# Side-chain chemistry at a nanobody interface with an FMN oxidoreductase

This site on an FMN oxidoreductase from Bacilli poses a problem of mixed chemistry. Its loops and short helical stretches place acidic, basic and amide side chains beside prolines and exposed backbone, so a binder must cover nonpolar surface while satisfying the polar groups around it. All structures and effects described here are computed rather than measured, and real binding may differ.

Target sequence: MSYLQVSKSLTLPCGVTVKNRFVKTALSETMATDQHRSDARYEKLYRQWAMGGAGIVITGNVMVDRAAIAEPGNVVVDDERELPELQRWAQNGTLNQTQLWLQLNHPGRQSPKQFSARPVGPSAVPITGVNHRAFNPPRALTIDEIKELVTKFVRSAVIAQKAGFTGVQLHGAFGYLINQFLSKKPTGGLMNMVVLLRIGCGF

Starting nanobody: EVQLVESGGGLVQAGGSLRLSCVASGIIINDHVMAWYRQPPGNERDWVATILRTRPLYADSVKGRFTVSRDNAKNTLYLQMNSLEPEDTATYYCWDLDSRIWGQGTLVTVSS

The two are predicted to dock like this:
Amino acid sequence: MSYLQVSKSLTLPCGVTVKNRFVKTALSETMATDQHRSDARYEKLYRQWAMGGAGIVITGNVMVDRAAIAEPGNVVVDDERELPELQRWAQNGTLNQTQLWLQLNHPGRQSPKQFSARPVGPSAVPITGVNHRAFNPPRALTIDEIKELVTKFVRSAVIAQKAGFTGVQLHGAFGYLINQFLSKKPTGGLMNMVVLLRIGCGF
Amino acid sequence: EVQLVESGGGLVQAGGSLRLSCVASGIIINDHVMAWYRQPPGNERDWVATILRTRPLYADSVKGRFTVSRDNAKNTLYLQMNSLEPEDTATYYCWDLDSRIWGQGTLVTVSS
């Protein structure tokens, strides 16, 4: 009797009802094409996740800026050119009354040399330790550039909505951009500039 | 203990070929994102190639000449380098992006 409470639905503050209280958390797929697009492999994978029965499925991270890639095989969602591919992904991932949330990310200073000659961050504080050799030194974002980044996150969220994703999650961990703004060490120049994006369960 | 050990470097004439190996121990690398970097004498370490599961990615300067591959049974990453040029002279390092670990490097010298 009491063990069945985890299978009960949950109504979120925005009014959306999730069919149970299980969440498949974000996990990088690293399957994007050379053009940073999703394809039939994403459709098949997320159909399987949706049929698995979790109330919420969160995707691996997608980049909000084509100039800022965190790892090989990232999907980029920065315009509507690939909207049909995104729509097929969302159609398959929302089967079985599944909430499908697209995880939005920007790597900040953790964009490897393969992708970024001069990555951006809250300040020009470089990555330290033995791994610094995989990354170029960052530059500090200006206040205007931070405002532009907020717009890019919003744009990616709107595209996700148009594609049929039922929500978005912001990546705030692993030393990526949002985490860099929250950390005391890399915020030396812009500590009082807070980029606030709400994690929405509806658009 | 996780280790990456490169081998196969040496002296080669321009136009020649070498195959570098990076043997992993303490981890299984068959699904990792791994890369080759190189550091020319007196210069910074630069990206050469990445393997994304089975899909290779290359720097423009090495496309068509170098091939990255992985042998899962041997837990080993390879770099086949063909049509070598003096500008390819460098210490070559393998890097496992997932574990953030570097090898110690292997020196390649291409003579004219």

Numbering is sequential along each chain and follows no antibody scheme. At the start, the nanobody's CDR1 and CDR2 loops meet target P72, and CDR2 also reaches T30, A32–D34 and Q114. CDR3 and the framework lie against the target's V130–A134 stretch, with further framework contacts at K113 and Q114. Every mutation is in the binder and is made on the baseline, the best design up to that point.

## 1. R55N

R55N is predicted to bind more loosely than the baseline and is discarded. In CDR2, R55 forms a salt bridge with target D34, hydrogen-bonds to the A32 backbone and rests against T33. The shorter, neutral asparagine cannot form that salt bridge, but the variant has no reliable pose to show which change matters.

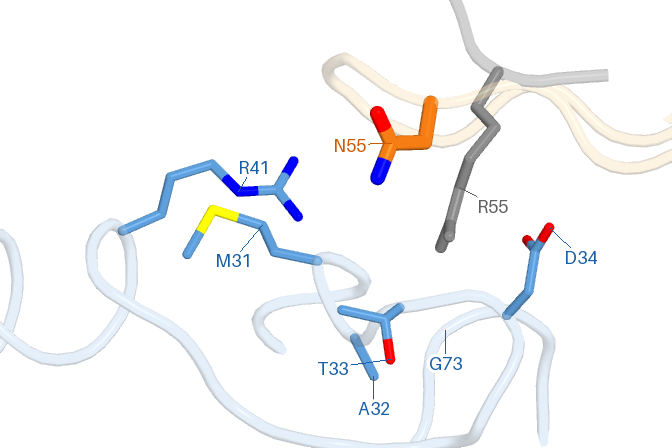
R55N near target A32, T33, D34 and R41, with the old side chain in gray, the new one in orange and target residues in blue. Each close-up shows one of several predicted models, with close polar atoms joined by dashes; the text goes by what most predictions agree on, which may be fewer bonds.

## 2. T50N

For the T50N variant, predicted binding strength falls sharply, so threonine stays. T50, in CDR2, lies against target P72 and hydrogen-bonds to Q114. The variant's placement is uncertain. Asparagine can also form hydrogen bonds, but its larger amide may fit poorly between these two residues.

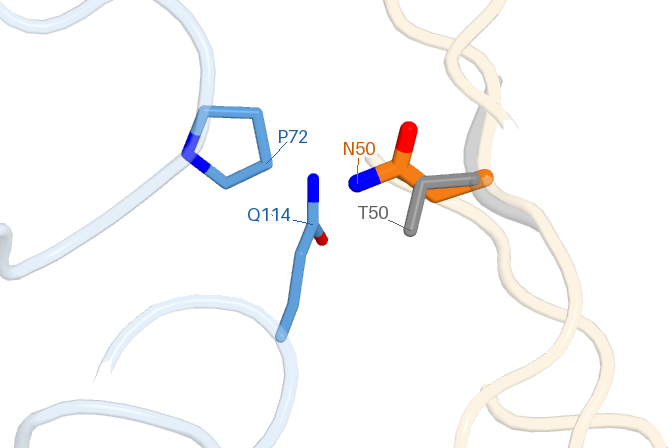
T50N, overlaid on the baseline pose, with target P72 and Q114.

## 3. R53N

Predicted binding by R53N trails that of the baseline, and the mutation is dropped. R53, also in CDR2, only grazes target E29 and T30, and the variant cannot be placed with confidence. Such slight contacts do not explain the loss, although a positive charge near the acidic E29 could be useful.

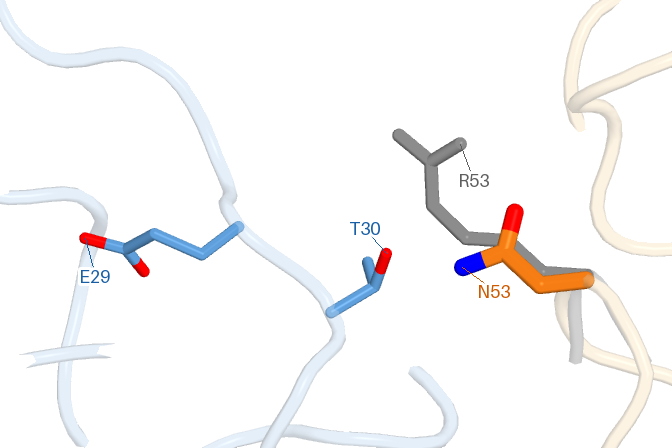
R53N, overlaid on the baseline pose, with target E29 and T30.

## 4. L97F

After L97F, the binder is expected to hold the target more tightly, and this variant becomes the baseline. In CDR3, L97 scarcely reaches target E71 and P72, whereas F97 sits against both P72 and P112. Aromatic rings stack well on prolines, and the larger side chain probably covers surface that leucine leaves exposed.

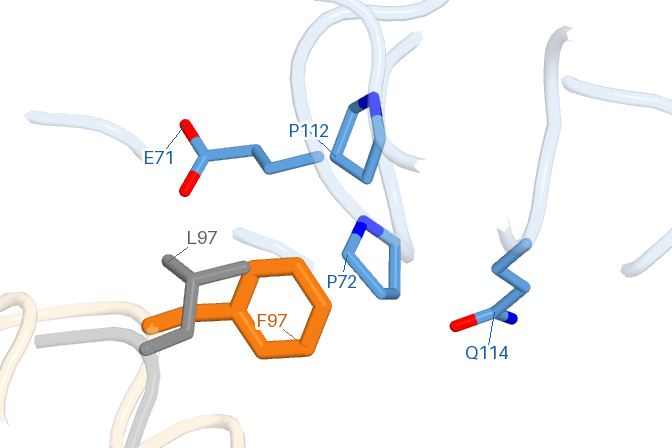
L97F among target E71, P72, P112 and Q114.

## 5. R55T

R55T appears to impair predicted binding severely and is rejected. The CDR2 arginine spans target A32, T33 and D34, while the threonine variant yields no dependable pose. A short, branched side chain is unlikely to reproduce that reach, though lost reach may not be the whole cause.

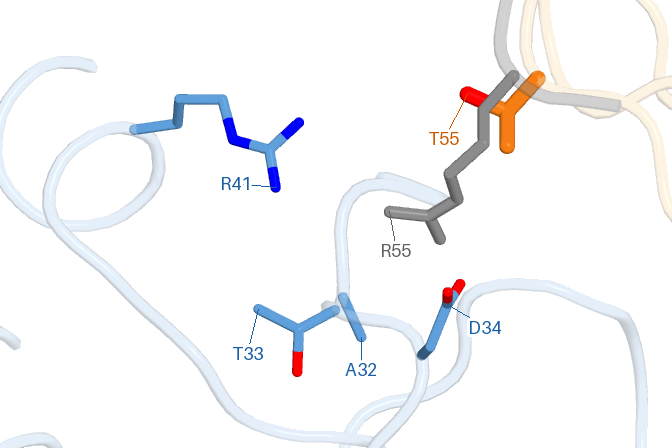
R55T beside target A32, T33, D34 and R41.

## 6. W95K

W95K is predicted to bind far more loosely than the baseline, so tryptophan is retained. W95, at the base of CDR3, contacts target A134 in a helix. The lysine variant has no well-defined pose. Replacing a broad ring with a flexible, charged chain plausibly removes nonpolar cover and may also unsettle CDR3.

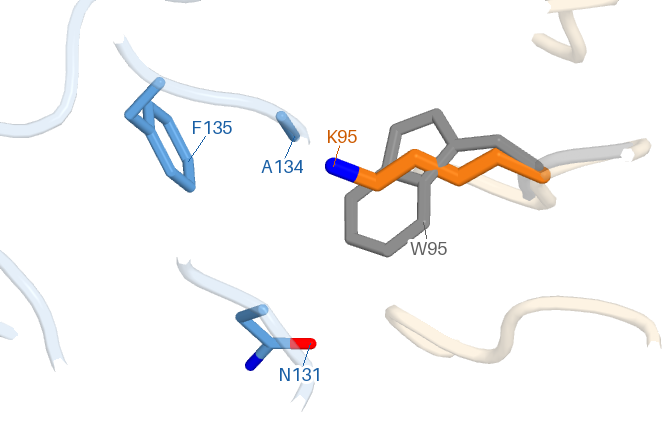
W95K, overlaid on the baseline pose, with target N131, A134 and F135.

## 7. R100N

For R100N, the computed strength of binding drops steeply, and the baseline stands. R100, in CDR3, hydrogen-bonds to target Q110 and lies along N131. The variant's position is unresolved, but asparagine is probably too short to serve both partners.

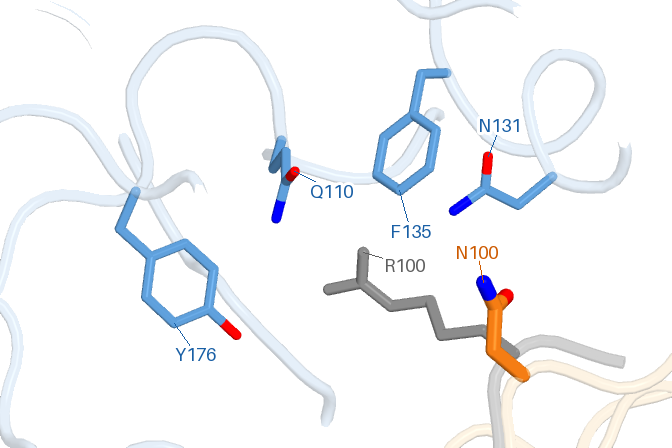
R100N with target Q110, N131, F135 and Y176.

## 8. R55K

Predicted binding by R55K resembles that of the baseline, which keeps its arginine. Lysine preserves the salt bridge from CDR2 to target D34 but loses the hydrogen bond to the A32 backbone and the contact with T33. Those additional interactions therefore seem dispensable here.

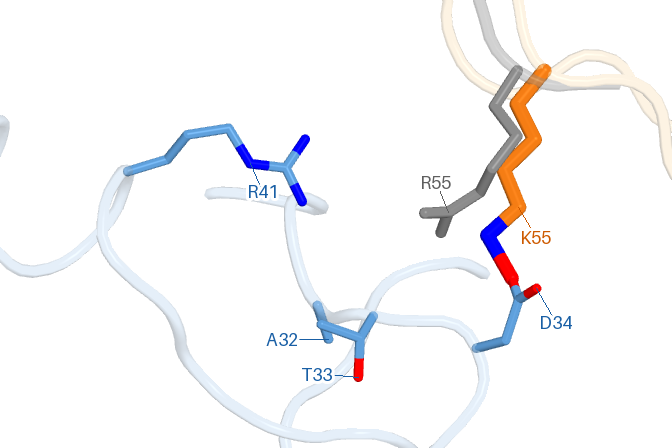
R55K beside target A32, T33, D34 and R41.

## 9. R55L

After R55L, the binder is expected to hold the target much more loosely, and the mutation is set aside. No trustworthy pose emerges. Leucine offers nothing polar to target D34 or the A32 backbone, and its bulk may hinder their contact with water.

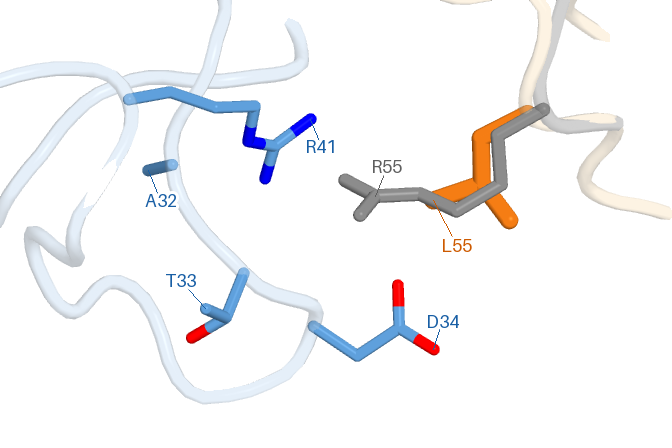
R55L, overlaid on the baseline pose, with target A32, T33, D34 and R41.

## 10. F97S

F97S appears to weaken predicted binding greatly, so phenylalanine remains. The mutation removes the CDR3 ring that covers target P72 and P112, and the binder's placement becomes uncertain. Together with L97F, this suggests that the prolines favor a large nonpolar partner.

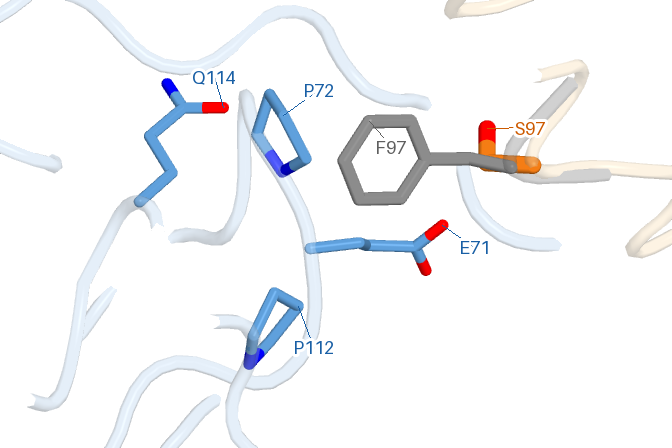
F97S, overlaid on the baseline pose, with target E71, P72, P112 and Q114.

## 11. R55H

R55H is predicted to be far weaker than the baseline and is not kept. The variant lacks a credible pose. Histidine is shorter and stiffer than arginine and mostly uncharged at neutral pH, so it probably brings bulk to target A32–D34 without a compensating salt bridge.

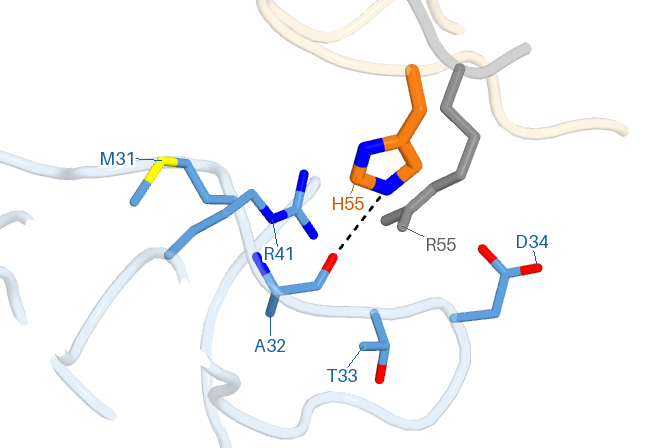
R55H near target M31–D34 and R41.

## 12. R53S + R55L

For R53S + R55L, predicted binding strength declines markedly, and neither mutation is retained. In the current baseline, R53 hydrogen-bonds to the backbone of target E29 while R55 engages A32–D34. Without these CDR2 arginines, no pose is established. R55L alone already causes a large predicted loss, so the contribution of R53S is unknown.

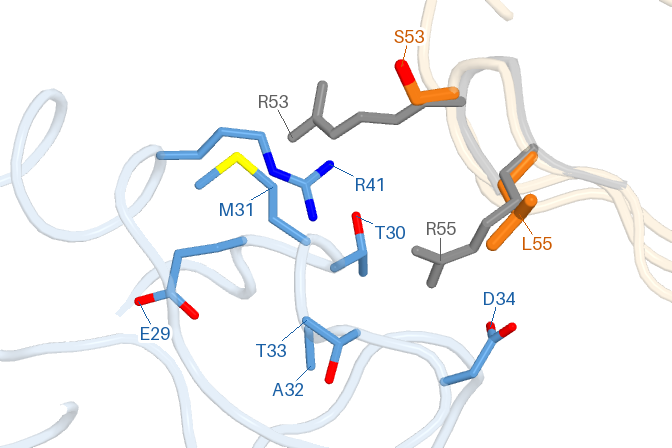
R53S + R55L, overlaid on the baseline pose, with target E29–D34 and R41.

## 13. L57Q

Predicted binding by L57Q surpasses that of the baseline, and the mutation is carried forward with L97F. In CDR2, L57 makes only glancing contact with target D34 and Q114. Glutamine forms a hydrogen bond with Q114, which binder T50 also engages. The gain likely comes from matching the target's amide with a polar partner of suitable length.

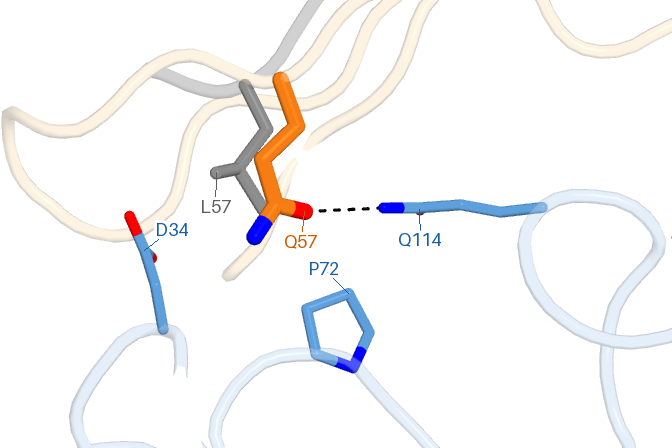
L57Q with target D34, P72 and Q114.

## 14. L52V + R55W

After L52V + R55W, the modelled hold on the target is much looser, and both CDR2 mutations are discarded. V52 keeps leucine's contacts with target T30 and P72 but loses G73. W55 merely brushes A32 and T33, giving up the backbone hydrogen bond and the D34 salt bridge. The result fits the poor showing of other bulky, neutral residues at 55, but the two effects cannot be separated.

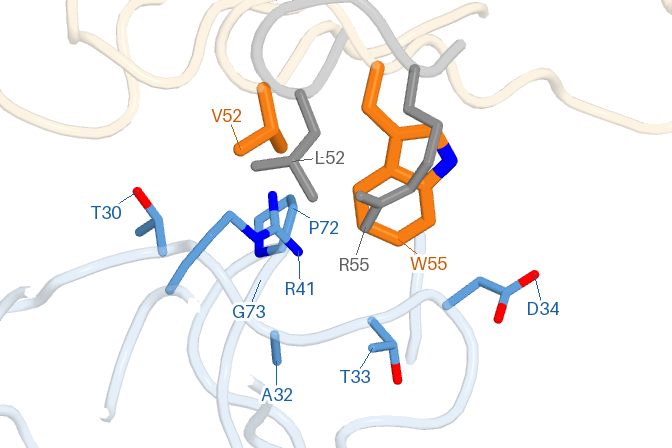
L52V + R55W with target T30, A32–D34, R41, P72 and G73.

## 15. R55S

R55S appears to leave predicted binding about unchanged, and the baseline keeps R55. Serine makes only marginal contact with target D34, so the salt bridge is not essential in this background. Losing arginine's positive charge near target R41 may offset part of the cost, and Q57 may now help to steady CDR2. The contacts do not establish why serine is tolerated when threonine and asparagine, tested on earlier baselines, are not.

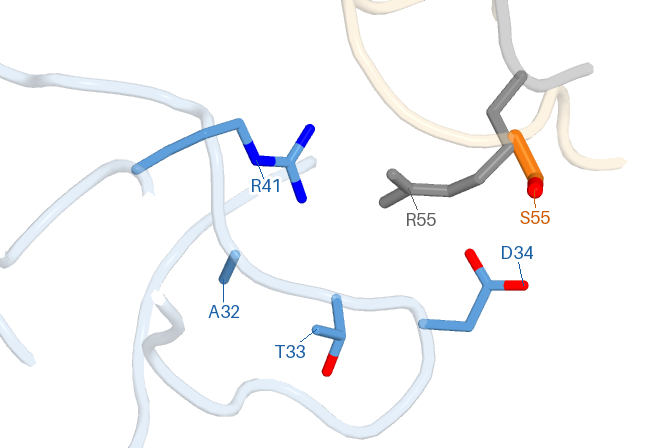
R55S beside target A32, T33, D34 and R41.

## 16. V33A + T50S

V33A + T50S is predicted to bind more tightly than the baseline, and both mutations join it. In CDR1, A33 keeps valine's contact with target P72 but loses T30. In CDR2, S50 gives up P72 and retains the hydrogen bond to Q114.

Elsewhere, binder Y37 gains a hydrogen bond to the backbone of target A134, and binder F97 gains contact with target E71. The smaller side chains may let the surfaces settle closer together, consistent with the predicted cost of T50N. Neither mutation is tested alone, so the credit belongs to the pair.

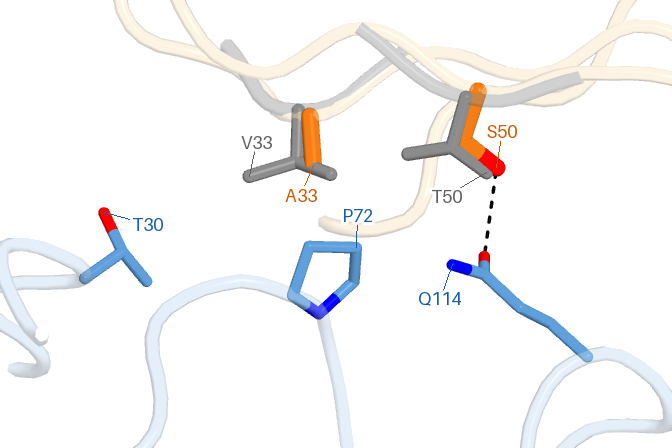
V33A + T50S with target T30, P72 and Q114.

## 17. D98F

For D98F, predicted binding strength holds about level, and the mutation is not adopted. D98, in CDR3, sits near the like-charged target E71. Phenylalanine removes that pairing but finds no stable contact, while binder W95 gains contact with target N131. The repulsion may be mild, or its relief may be offset by an exposed ring.

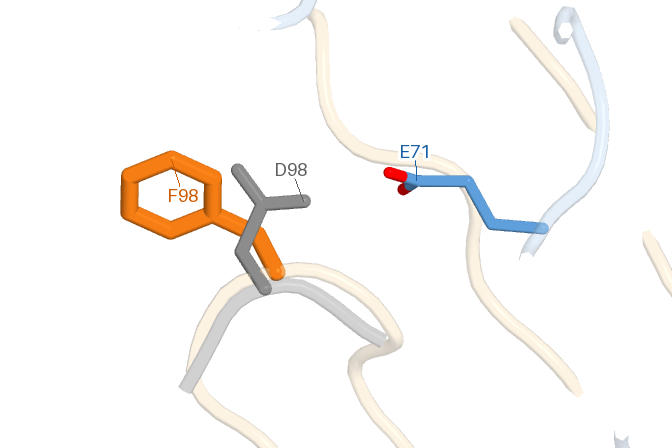
D98F with target E71.

## 18. Q57L + F97L

Predicted binding by Q57L + F97L falls far behind that of the baseline, and the pair is rejected. Restoring both starting leucines removes the CDR2 hydrogen bond to target Q114 and the CDR3 ring against E71, P72 and P112. The binder adopts a different pose, with L57 against target G164 and L97 against R88. This agrees with the separate predicted gains from L57Q and L97F, and suggests that A33 and S50 cannot maintain the pose without them.

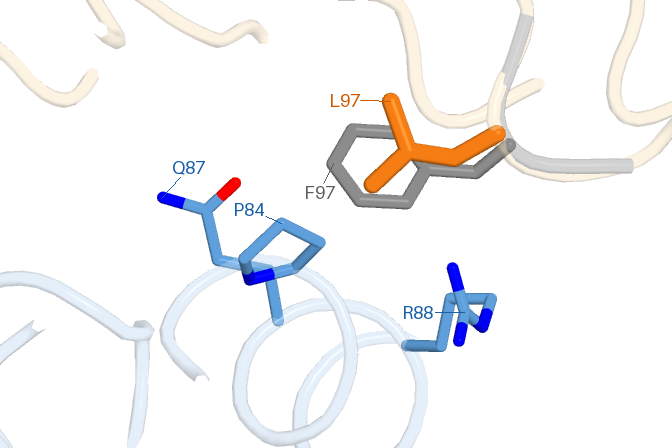
F97L in the Q57L + F97L variant, with the two binders superimposed and target P84, Q87 and R88 drawn.

## The resulting design

The best design is variant 16, carrying V33A + T50S + L57Q + L97F. It is predicted to bind far better than the starting nanobody, and its interface is modelled with confidence.

Final sequence: EVQLVESGGGLVQAGGSLRLSCVASGIIINDHAMAWYRQPPGNERDWVASILRTRPQYADSVKGRFTVSRDNAKNTLYLQMNSLEPEDTATYYCWDFDSRIWGQGTLVTVSS

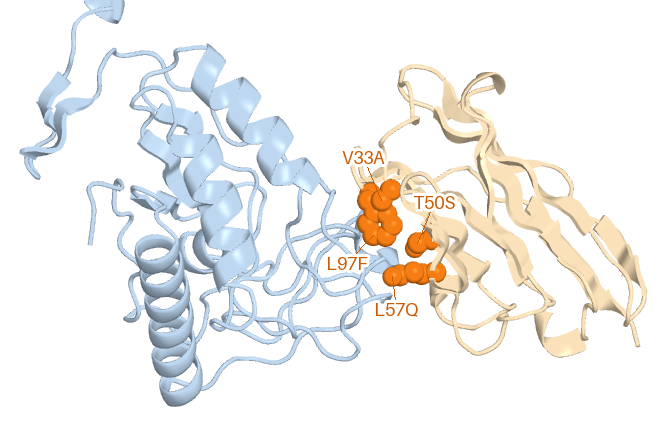
The final complex, with the target in pale blue, the binder in pale orange and side chains that differ from the start as orange spheres.

## What the predictions favor at this site

The predictions favor an aromatic ring at binder position 97 to cover target P72 and P112, and polar partners for target Q114, supplied by Q57 and S50. Small residues at binder positions 33 and 50 are favored as a pair.

They also favor keeping W95 against target A134 and a long side chain at 100, where arginine hydrogen-bonds to target Q110 and Y176 in the final design. R53 is worth retaining too, and bonds to the backbone of target E29 and T30. At 55, arginine or lysine pairs with target D34, although serine performs comparably in the one background tested. Binder framework residues Y37, R45, W47 and W102 together contact target K113, Q114, V130, R133 and A134, but their preferences are untested.

The changes to avoid, on these predictions, are bulky or branched neutral residues at 55, asparagine at 50, 53, 55 or 100, lysine at 95, a return to leucine at 57 and loss of the ring at 97. Replacing the charge at 98 with phenylalanine brings no predicted benefit.